# Side chains at a minibinder interface with an ApeI dehydratase-like protein

The target is an ApeI dehydratase-like domain-containing protein from Cellvibrio.

Target sequence: MNSSERLAQLRNQFSSTHWPRIDALHCREQQCVIDLFIGSDMHWLEGHFPQQPVVAGVVQTHWAGELAKYLFATGDECIRIDNLKFQQVILPGQSLQLTLDYSTGTTTAVKFRYSRDDTLFSEGKLVFNPPAASSDL

Starting minibinder sequence: MSYKEEIRKKLKSYGPASRYLYLILAKAEDIDDFFIKFYELMFNVSAKVENIPKEIKEVAKEYYEENKEELEKLKKKFKQ

Structure prediction before any mutation:
């Protein structure tokens, strides 16, 4: 599947107000970089503090986890989150990148990082139950 | 609407994202660490426990008690 087809599938899967707008997708074998725009009309901003609408850390983690499960062979269950850090708030109206680094072996994991240029917003490591089938041959 | 009620409304809005909230909060070592993690997840900013507003700590305690069974179940799994 080519890059345009992958992006179209990703946009279709994550098209509701629960998700940021996906502007680009660049994948390699074990890394995806996703360009995002943070819309002001998202579900997660409902019931938000009126004076400081921020994208909560749990929402950032949820986005990273669900995108990781869609883009990589992680299995369906995130079982642990390690090395979670929130350094800068993410606000509606911002464009930023989500970088997902997939790894296998002893653990199945995805490191996520939200960034823009030299600014790090947040990062963490999602650990999954390994997929049932191993291609160990 | 009060500040605490705004936080409660926000927590109810998380739906499926609550799984990630439980995974993070269940790792808290003590009540202070629970407050820190709760605050970080709601506002994506690190803070010392003494700098967390009391209203946020109060809702965090409520949330712990409302979800105690799920959080304690996860804590047991993490010990293994």
């Amino acid at each position: 599947m080519n890059s345009s087809e992958r992006l179209a599938q990703l946009r279709n899967q994550f098209s509701s107000t629960h998700w940021p707008r996906i502007d680009a997708l660049h994948c390699r074998e074990q890394q995806c970089v996703i360009d995002l725009f943070i819309g002001s009309d998202m579900h997660w901003l409902e019931g938000h503090f009126p004076q400081q609408p921020v994208v909560a850390g749990v929402v950032q983690t949820h986005w990273a986890g669900e995108l990781a499960k869609y883009l990589f062979a992680t299995g369906d269950e995130c079982i642990r989150i390690d090395n979670l850090k929130f350094q800068q708030v993410i606000l509606p109206g911002q464009s930023l990148q989500l970088t997902l680094d997939y790894s296998t072996g002893t653990t199945t994991a995805v490191k996520f990082r939200y960034s823009r240029d030299d600014t790090l917003f947040s990062e963490g490591k999602l650990v999954f139950n390994p997929p049932a089938a191993s291609s160990d041959l | 609407m009060s500040y605490k009620e705004e936080i409660r409304k926000k927590l109810k809005s998380y739906g499926p994202a609550s799984r990630y909230l439980y995974l993070i909060l269940a790792k808290a070592e003590d009540i202070d660490d629970f407050f820190i993690k709760f605050y970080e997840l709601m506002f994506n900013v690190s803070a010392k426990v003494e700098n967390i507003p009391k209203e946020i700590k109060e809702v965090a305690k409520e949330y712990y008690e409302e979800n105690k069974e799920e959080l304690e179940k996860l804590k047991k799994k993490f010990k293994q």

All structures and binding effects described here are computed, and it would take experiments to confirm them.

## Helix 2 and the loop after helix 3

Trial 1. What does S46→Y, in the loop after the binder's third helix, do to binding?

Prediction: Computed binding goes down sharply, and the starting design remains the current lead. Binder S46 only grazes target F86, and with tyrosine there the binder cannot be placed reliably on the target. A plausible inference is that this spot has too little room for an aromatic ring.

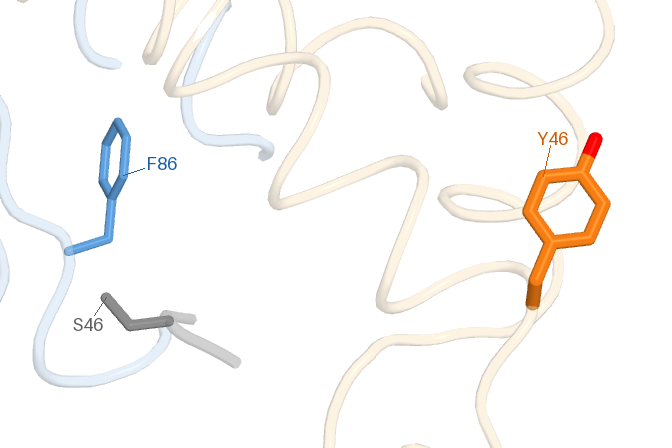
Binder S46→Y is overlaid on the earlier design's pose near target F86, with the old side chain in gray, the new one in orange and the target in blue. Only one of the repeated predictions is pictured each time, with dashes for its possible hydrogen bonds; only those that persist from model to model count as bonds in the text.

Trial 2. How does L23→K, in the binder's second helix, compare with the current lead?

Prediction: It comes out far behind, so L23 stays. Leucine rests against target C78, I79 and I81, whereas lysine keeps only C78. Binder R19 also loses its salt bridge to target E77 and sits near the like-charged target K69, although binder K10 gains contact with target F49. A charged side chain probably suits this nonpolar patch poorly.

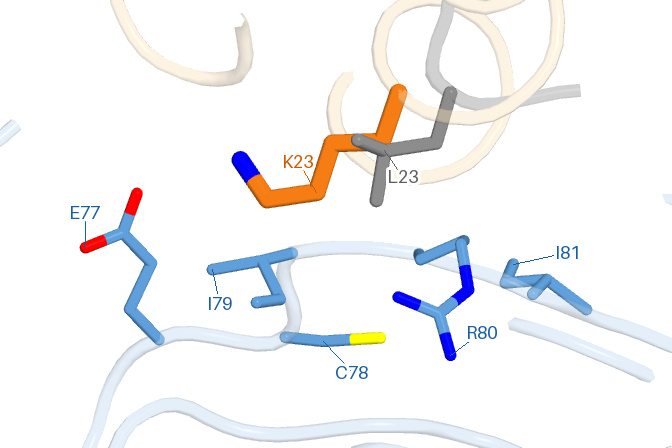
Binder L23→K is shown with target E77, C78, I79, R80 and I81.

Trial 3. What follows from Y20→V + N44→L, in the binder's second helix and the loop after its third?

Prediction: Predicted affinity decreases greatly, and neither substitution is kept. In the current lead, Y20 lies against target T61, H62, G65, C78 and I81 and hydrogen-bonds to target E66, while binder N44 meets target F86 and V89. The variant has no dependable bound structure. Valine lacks tyrosine's reach and hydroxyl group, and leucine may fit the loop badly, but the two effects cannot be separated.

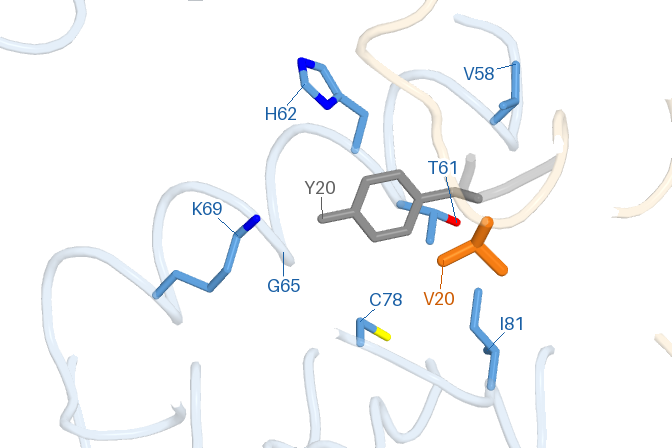
Binder Y20→V is shown among target residues including T61, H62, G65, C78 and I81.

Trial 4. How does the binder fare with R19→K + N44→M, in the same helix and loop?

Prediction: The pair is predicted to diminish binding severely and is dropped. Binder R19 forms a salt bridge with target E77 and a hydrogen bond to the backbone of target C78. Lysine preserves the charge, while methionine puts a longer, nonpolar chain at position 44. The variant's placement is too uncertain to show which change matters.

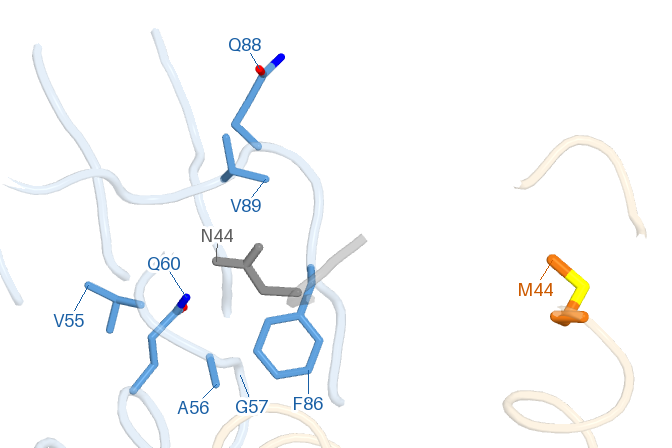
Binder N44→M is overlaid on the earlier design's pose beside target V55, A56, G57, Q60, F86, Q88 and V89.

Trial 5. What is the effect of L23→Y in the binder's second helix?

Prediction: The variant is far inferior by the score, and leucine is retained. No trustworthy pose emerges to show whether tyrosine can reproduce leucine's contacts with target C78, I79 and I81. Taken with the lysine result, this suggests that the patch prefers a fully nonpolar side chain of moderate size.

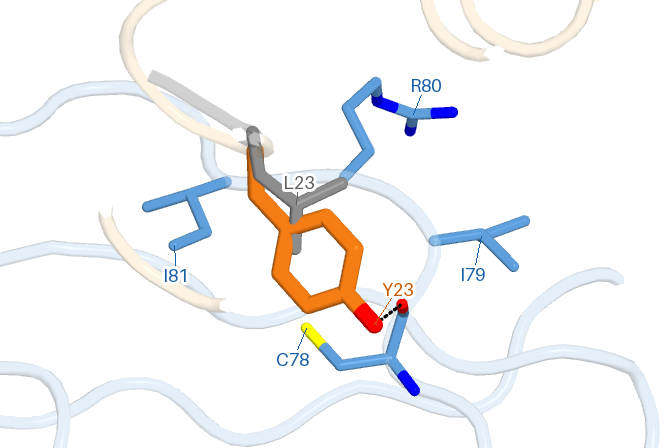
Binder L23→Y is shown with target C78, I79, R80 and I81.

## Along the target strand around I81

Trial 6. Does I24→F, in the binder's second helix, alter binding?

Prediction: Computed binding is essentially unchanged, so I24 stays. Both side chains lie against target I81 and L84. Elsewhere, binder N44 trades target V89 for A56, and binder K77 gains a salt bridge to target E77, with no net benefit. The site appears to accommodate a ring without rewarding it.

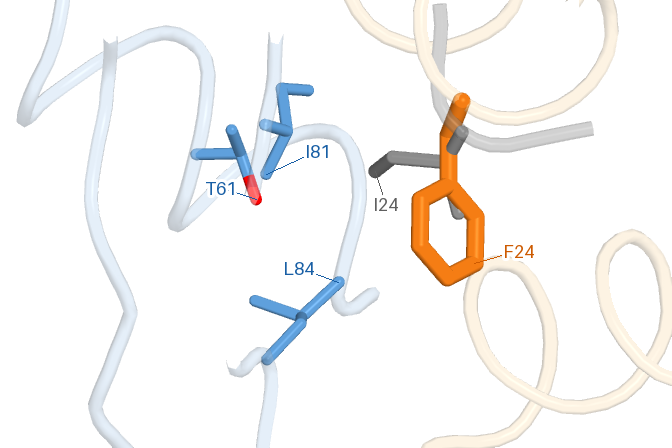
Binder I24→F is shown with target T61, I81 and L84.

Trial 7. What happens with F78→L in the binder's fourth helix?

Prediction: Predicted affinity increases, and this variant becomes the current lead. Phenylalanine only brushes target I79, whereas leucine settles against target R80, whose long carbon chain offers a nonpolar surface despite its charged tip. A close approach between the positive charges of binder K27 and target R80 also disappears. Either change could contribute.

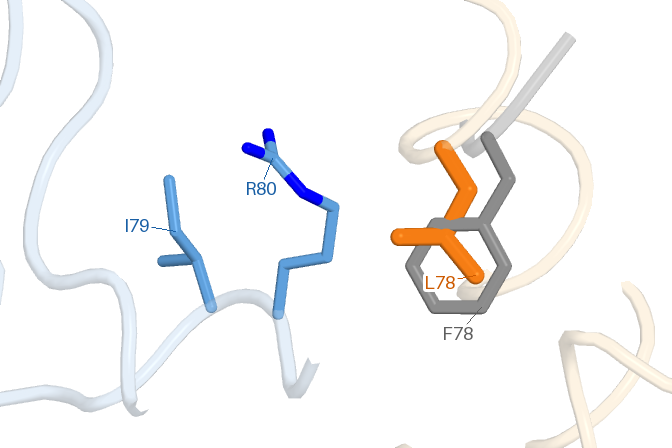
Binder F78→L is shown with target I79 and R80.

Trial 8. With binder L78 in place, what does I24→M do in the second helix?

Prediction: It comes out level with the current lead and is not adopted. Methionine meets target I81 and L84 just as isoleucine does, so a more flexible nonpolar chain seems to do the same job.

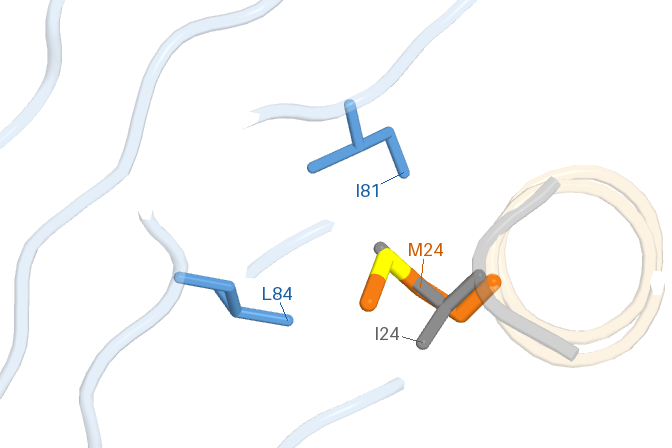
Binder I24→M is shown with target I81 and L84.

Trial 9. How does L78→Y, in the binder's fourth helix, compare?

Prediction: Predicted affinity holds about steady, and L78 stays. Tyrosine maintains the contact with target R80. Binder Y14 gains target A56, binder N44 hydrogen-bonds to target Q60, and binder K27 again sits close to target R80. Leucine and tyrosine both engage that arginine where phenylalanine does not, so this contact may explain their advantage better than relief of charge repulsion does.

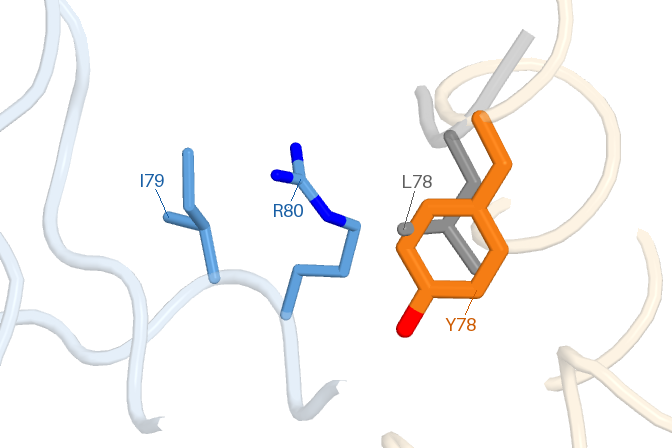
Binder L78→Y is shown with target I79 and R80.

Trial 10. What comes of I24→V in the binder's second helix?

Prediction: The two designs are about equal by the score, leaving the current lead in place. Valine is one carbon smaller yet still reaches target I81 and L84. Every residue tried here is nonpolar and keeps those contacts, which may be why size matters so little.

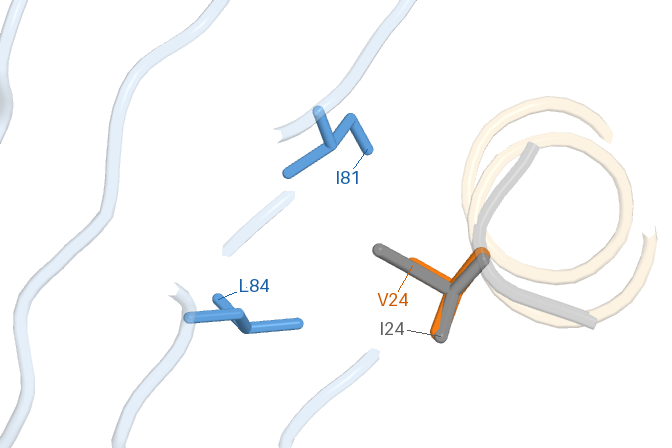
Binder I24→V is shown with target I81 and L84.

## The binder's loops and neighboring helix ends

Trial 11. What does N44→G do in the loop after the binder's third helix?

Prediction: It is predicted to boost binding greatly and joins L78 in the current lead. In the preceding lead's model, asparagine makes only glancing contact with the target around V55, G57, Q60, F86 and V89, and glycine's contacts are similarly faint.

The clearer changes lie elsewhere. Binder E40 gains a backbone-to-backbone hydrogen bond with target G57, binder Y14 meets target A56, and binder P16 meets target W44. Binder S13, A17 and L41 lose their links to target H43, W44 and F86, respectively. Glycine has no side chain and permits unusual backbone angles, so it may let the end of the third helix seat more closely.

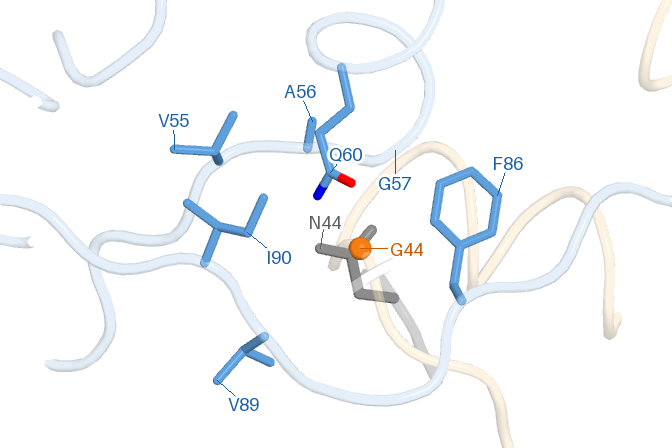
Binder N44→G is shown with target V55, A56, G57, Q60, F86, V89 and I90.

Trial 12. How does S13→I, in the binder's first helix, affect binding?

Prediction: Computed binding hardly moves, and S13 is retained. Serine skims target H43 and W44, while isoleucine presses against both and reaches target E46. These fuller contacts do not explain the flat result.

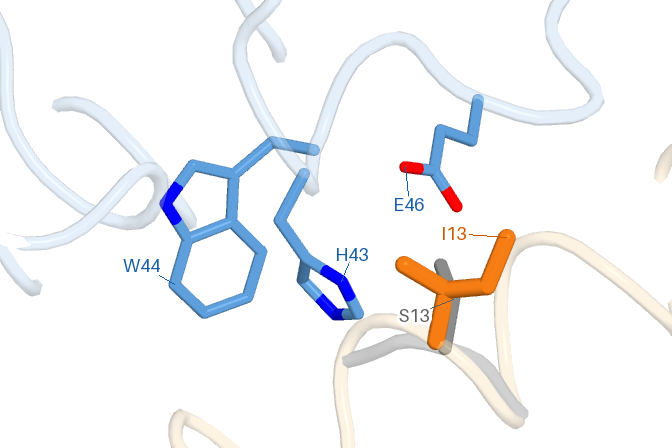
Binder S13→I is shown with target H43, W44 and E46.

Trial 13. What is the result of R19→P, near the start of the binder's second helix?

Prediction: It roughly ties with the current lead and is not carried forward. Arginine's salt bridge to target E77 and hydrogen bond to the target C78 backbone vanish, and proline makes no lasting contact. Those interactions appear dispensable here, and proline is often tolerated in a helix's first turn. This hints that N44→M causes the loss in trial 4, although R19→K is never tested alone.

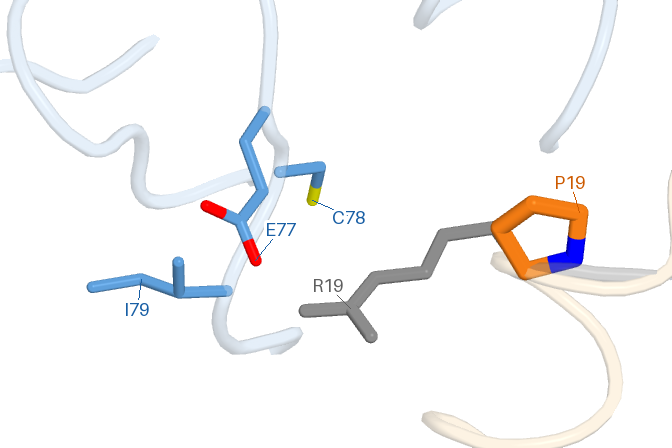
Binder R19→P is shown with target E77, C78 and I79.

Trial 14. How does A17→L + R19→A fare, where the binder's first loop leads into its second helix?

Prediction: Computed binding goes up, and both substitutions enter the current lead. Binder A17 contacts only target H62, whereas L17 spans target W44, V58, V59 and H62. Binder A19 has no persistent target partner, and binder P16 loses its contact with target W44. Better coverage of this largely nonpolar patch by leucine is a reasonable explanation, but neither substitution is tested alone, so the gain belongs to the pair.

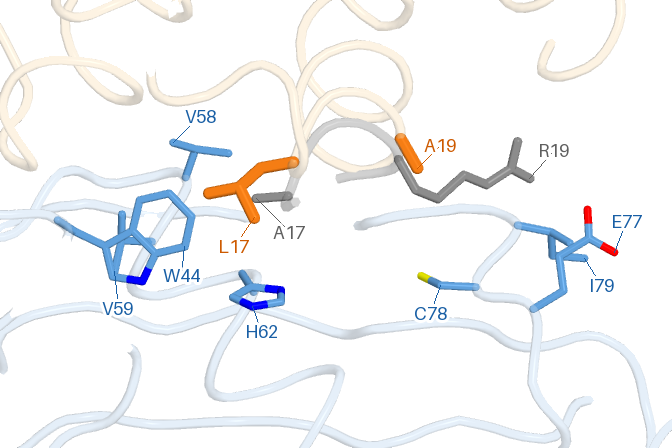
Binder A17→L + R19→A is shown with target W44, V58, V59, H62, E77, C78 and I79.

## Around target V58 and F49

Trial 15. What does L41→M do in the binder's third helix?

Prediction: Predicted affinity stays about the same, so L41 remains. Both residues lie against target V58 and form backbone hydrogen bonds with target G57 and V58. Methionine adds packing against target G57 and F86, while binder K10 loses target F49. The shared hydrogen bonds use only main-chain atoms, which may explain the tolerance.

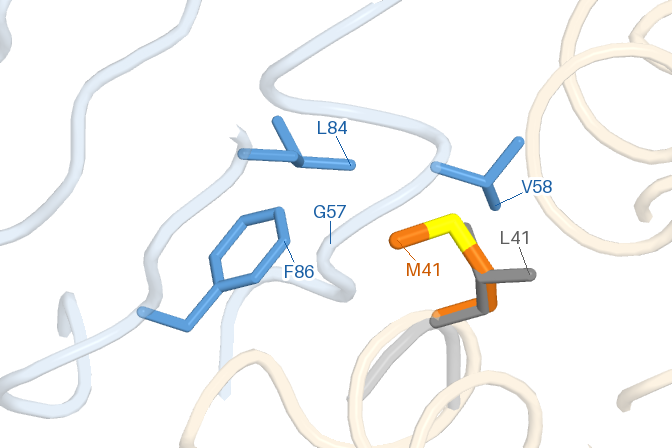
Binder L41→M is shown with target G57, V58, L84 and F86.

Trial 16. How does K10→R, in the binder's first helix, compare?

Prediction: It comes out about even, and K10 is kept. Lysine hydrogen-bonds to the backbone of target W44 and rests on target F49. Arginine lies against target H48 instead, and binder F43 also loses contact with target F49. Either the new contact compensates or the lost ones contribute little.

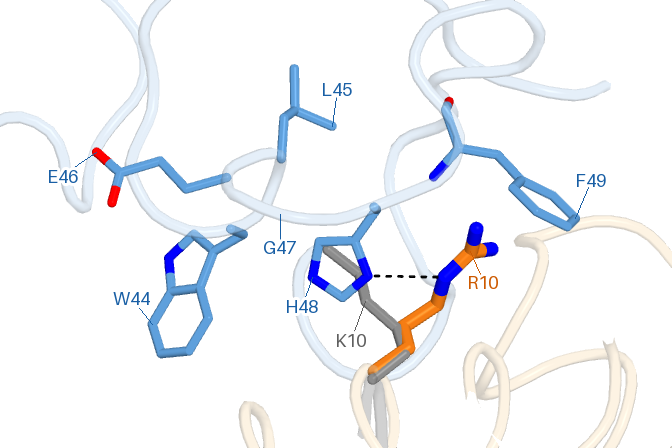
Binder K10→R is shown with the target stretch from W44 to F49.

Trial 17. What happens with Y14→L in the binder's first helix?

Prediction: Computed binding is little changed, and Y14 stays. Tyrosine covers target W44, A56, V58 and V59, while leucine keeps only A56 and V58. Binder L17 also covers target W44 and V59, which may make the ring's extra reach unnecessary.

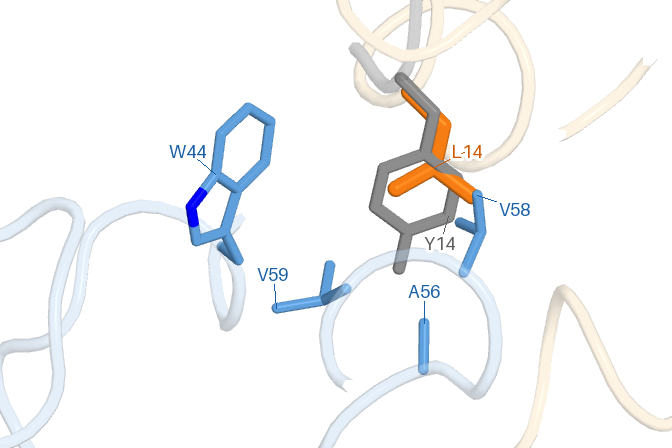
Binder Y14→L is shown with target W44, A56, V58 and V59.

## The interface as a whole

The best design overall carries A17→L + R19→A + N44→G + F78→L and comes out far ahead of the starting design in the prediction, with a confidently modelled interface.

Final sequence: MSYKEEIRKKLKSYGPLSAYLYLILAKAEDIDDFFIKFYELMFGVSAKVENIPKEIKEVAKEYYEENKEELEKLKKKLKQ

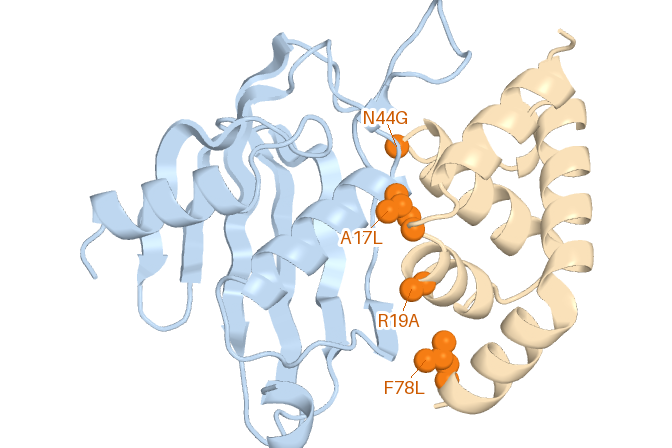
The whole final complex is shown with the target in pale blue, the binder in pale orange and the side chains that differ from the start as orange spheres.

The predictions favor nonpolar coverage of two target regions. Binder Y14, L17, L21 and L41 gather around target V58 and its neighbors, with leucine also acceptable at 14 and methionine at 41. Along target C78 to L84, the preference is for leucine at binder position 23, any of several nonpolar residues at 24, and leucine or tyrosine at 78 to meet target R80. Between these regions, binder Y20 lies on target T61 and H62 and hydrogen-bonds to target E66. Its individual contribution is untested, as is that of the salt bridge from binder K27 to target D82.

The predictions also favor a close backbone fit. In the final model, binder E40 and L41 hydrogen-bond to the target main chain at G57 and V58, and binder S46 does so at target F86. Glycine at binder position 44 and serine at 46 suit this arrangement, whereas positions 10, 13 and 19 appear more forgiving.

The choices to avoid are lysine or tyrosine at binder position 23 and tyrosine at 46, while asparagine at 44 and phenylalanine at 78 give weaker predicted binding than their replacements. Valine at 20, lysine at 19 and leucine or methionine at 44 warrant caution, though the evidence against them comes only from paired substitutions.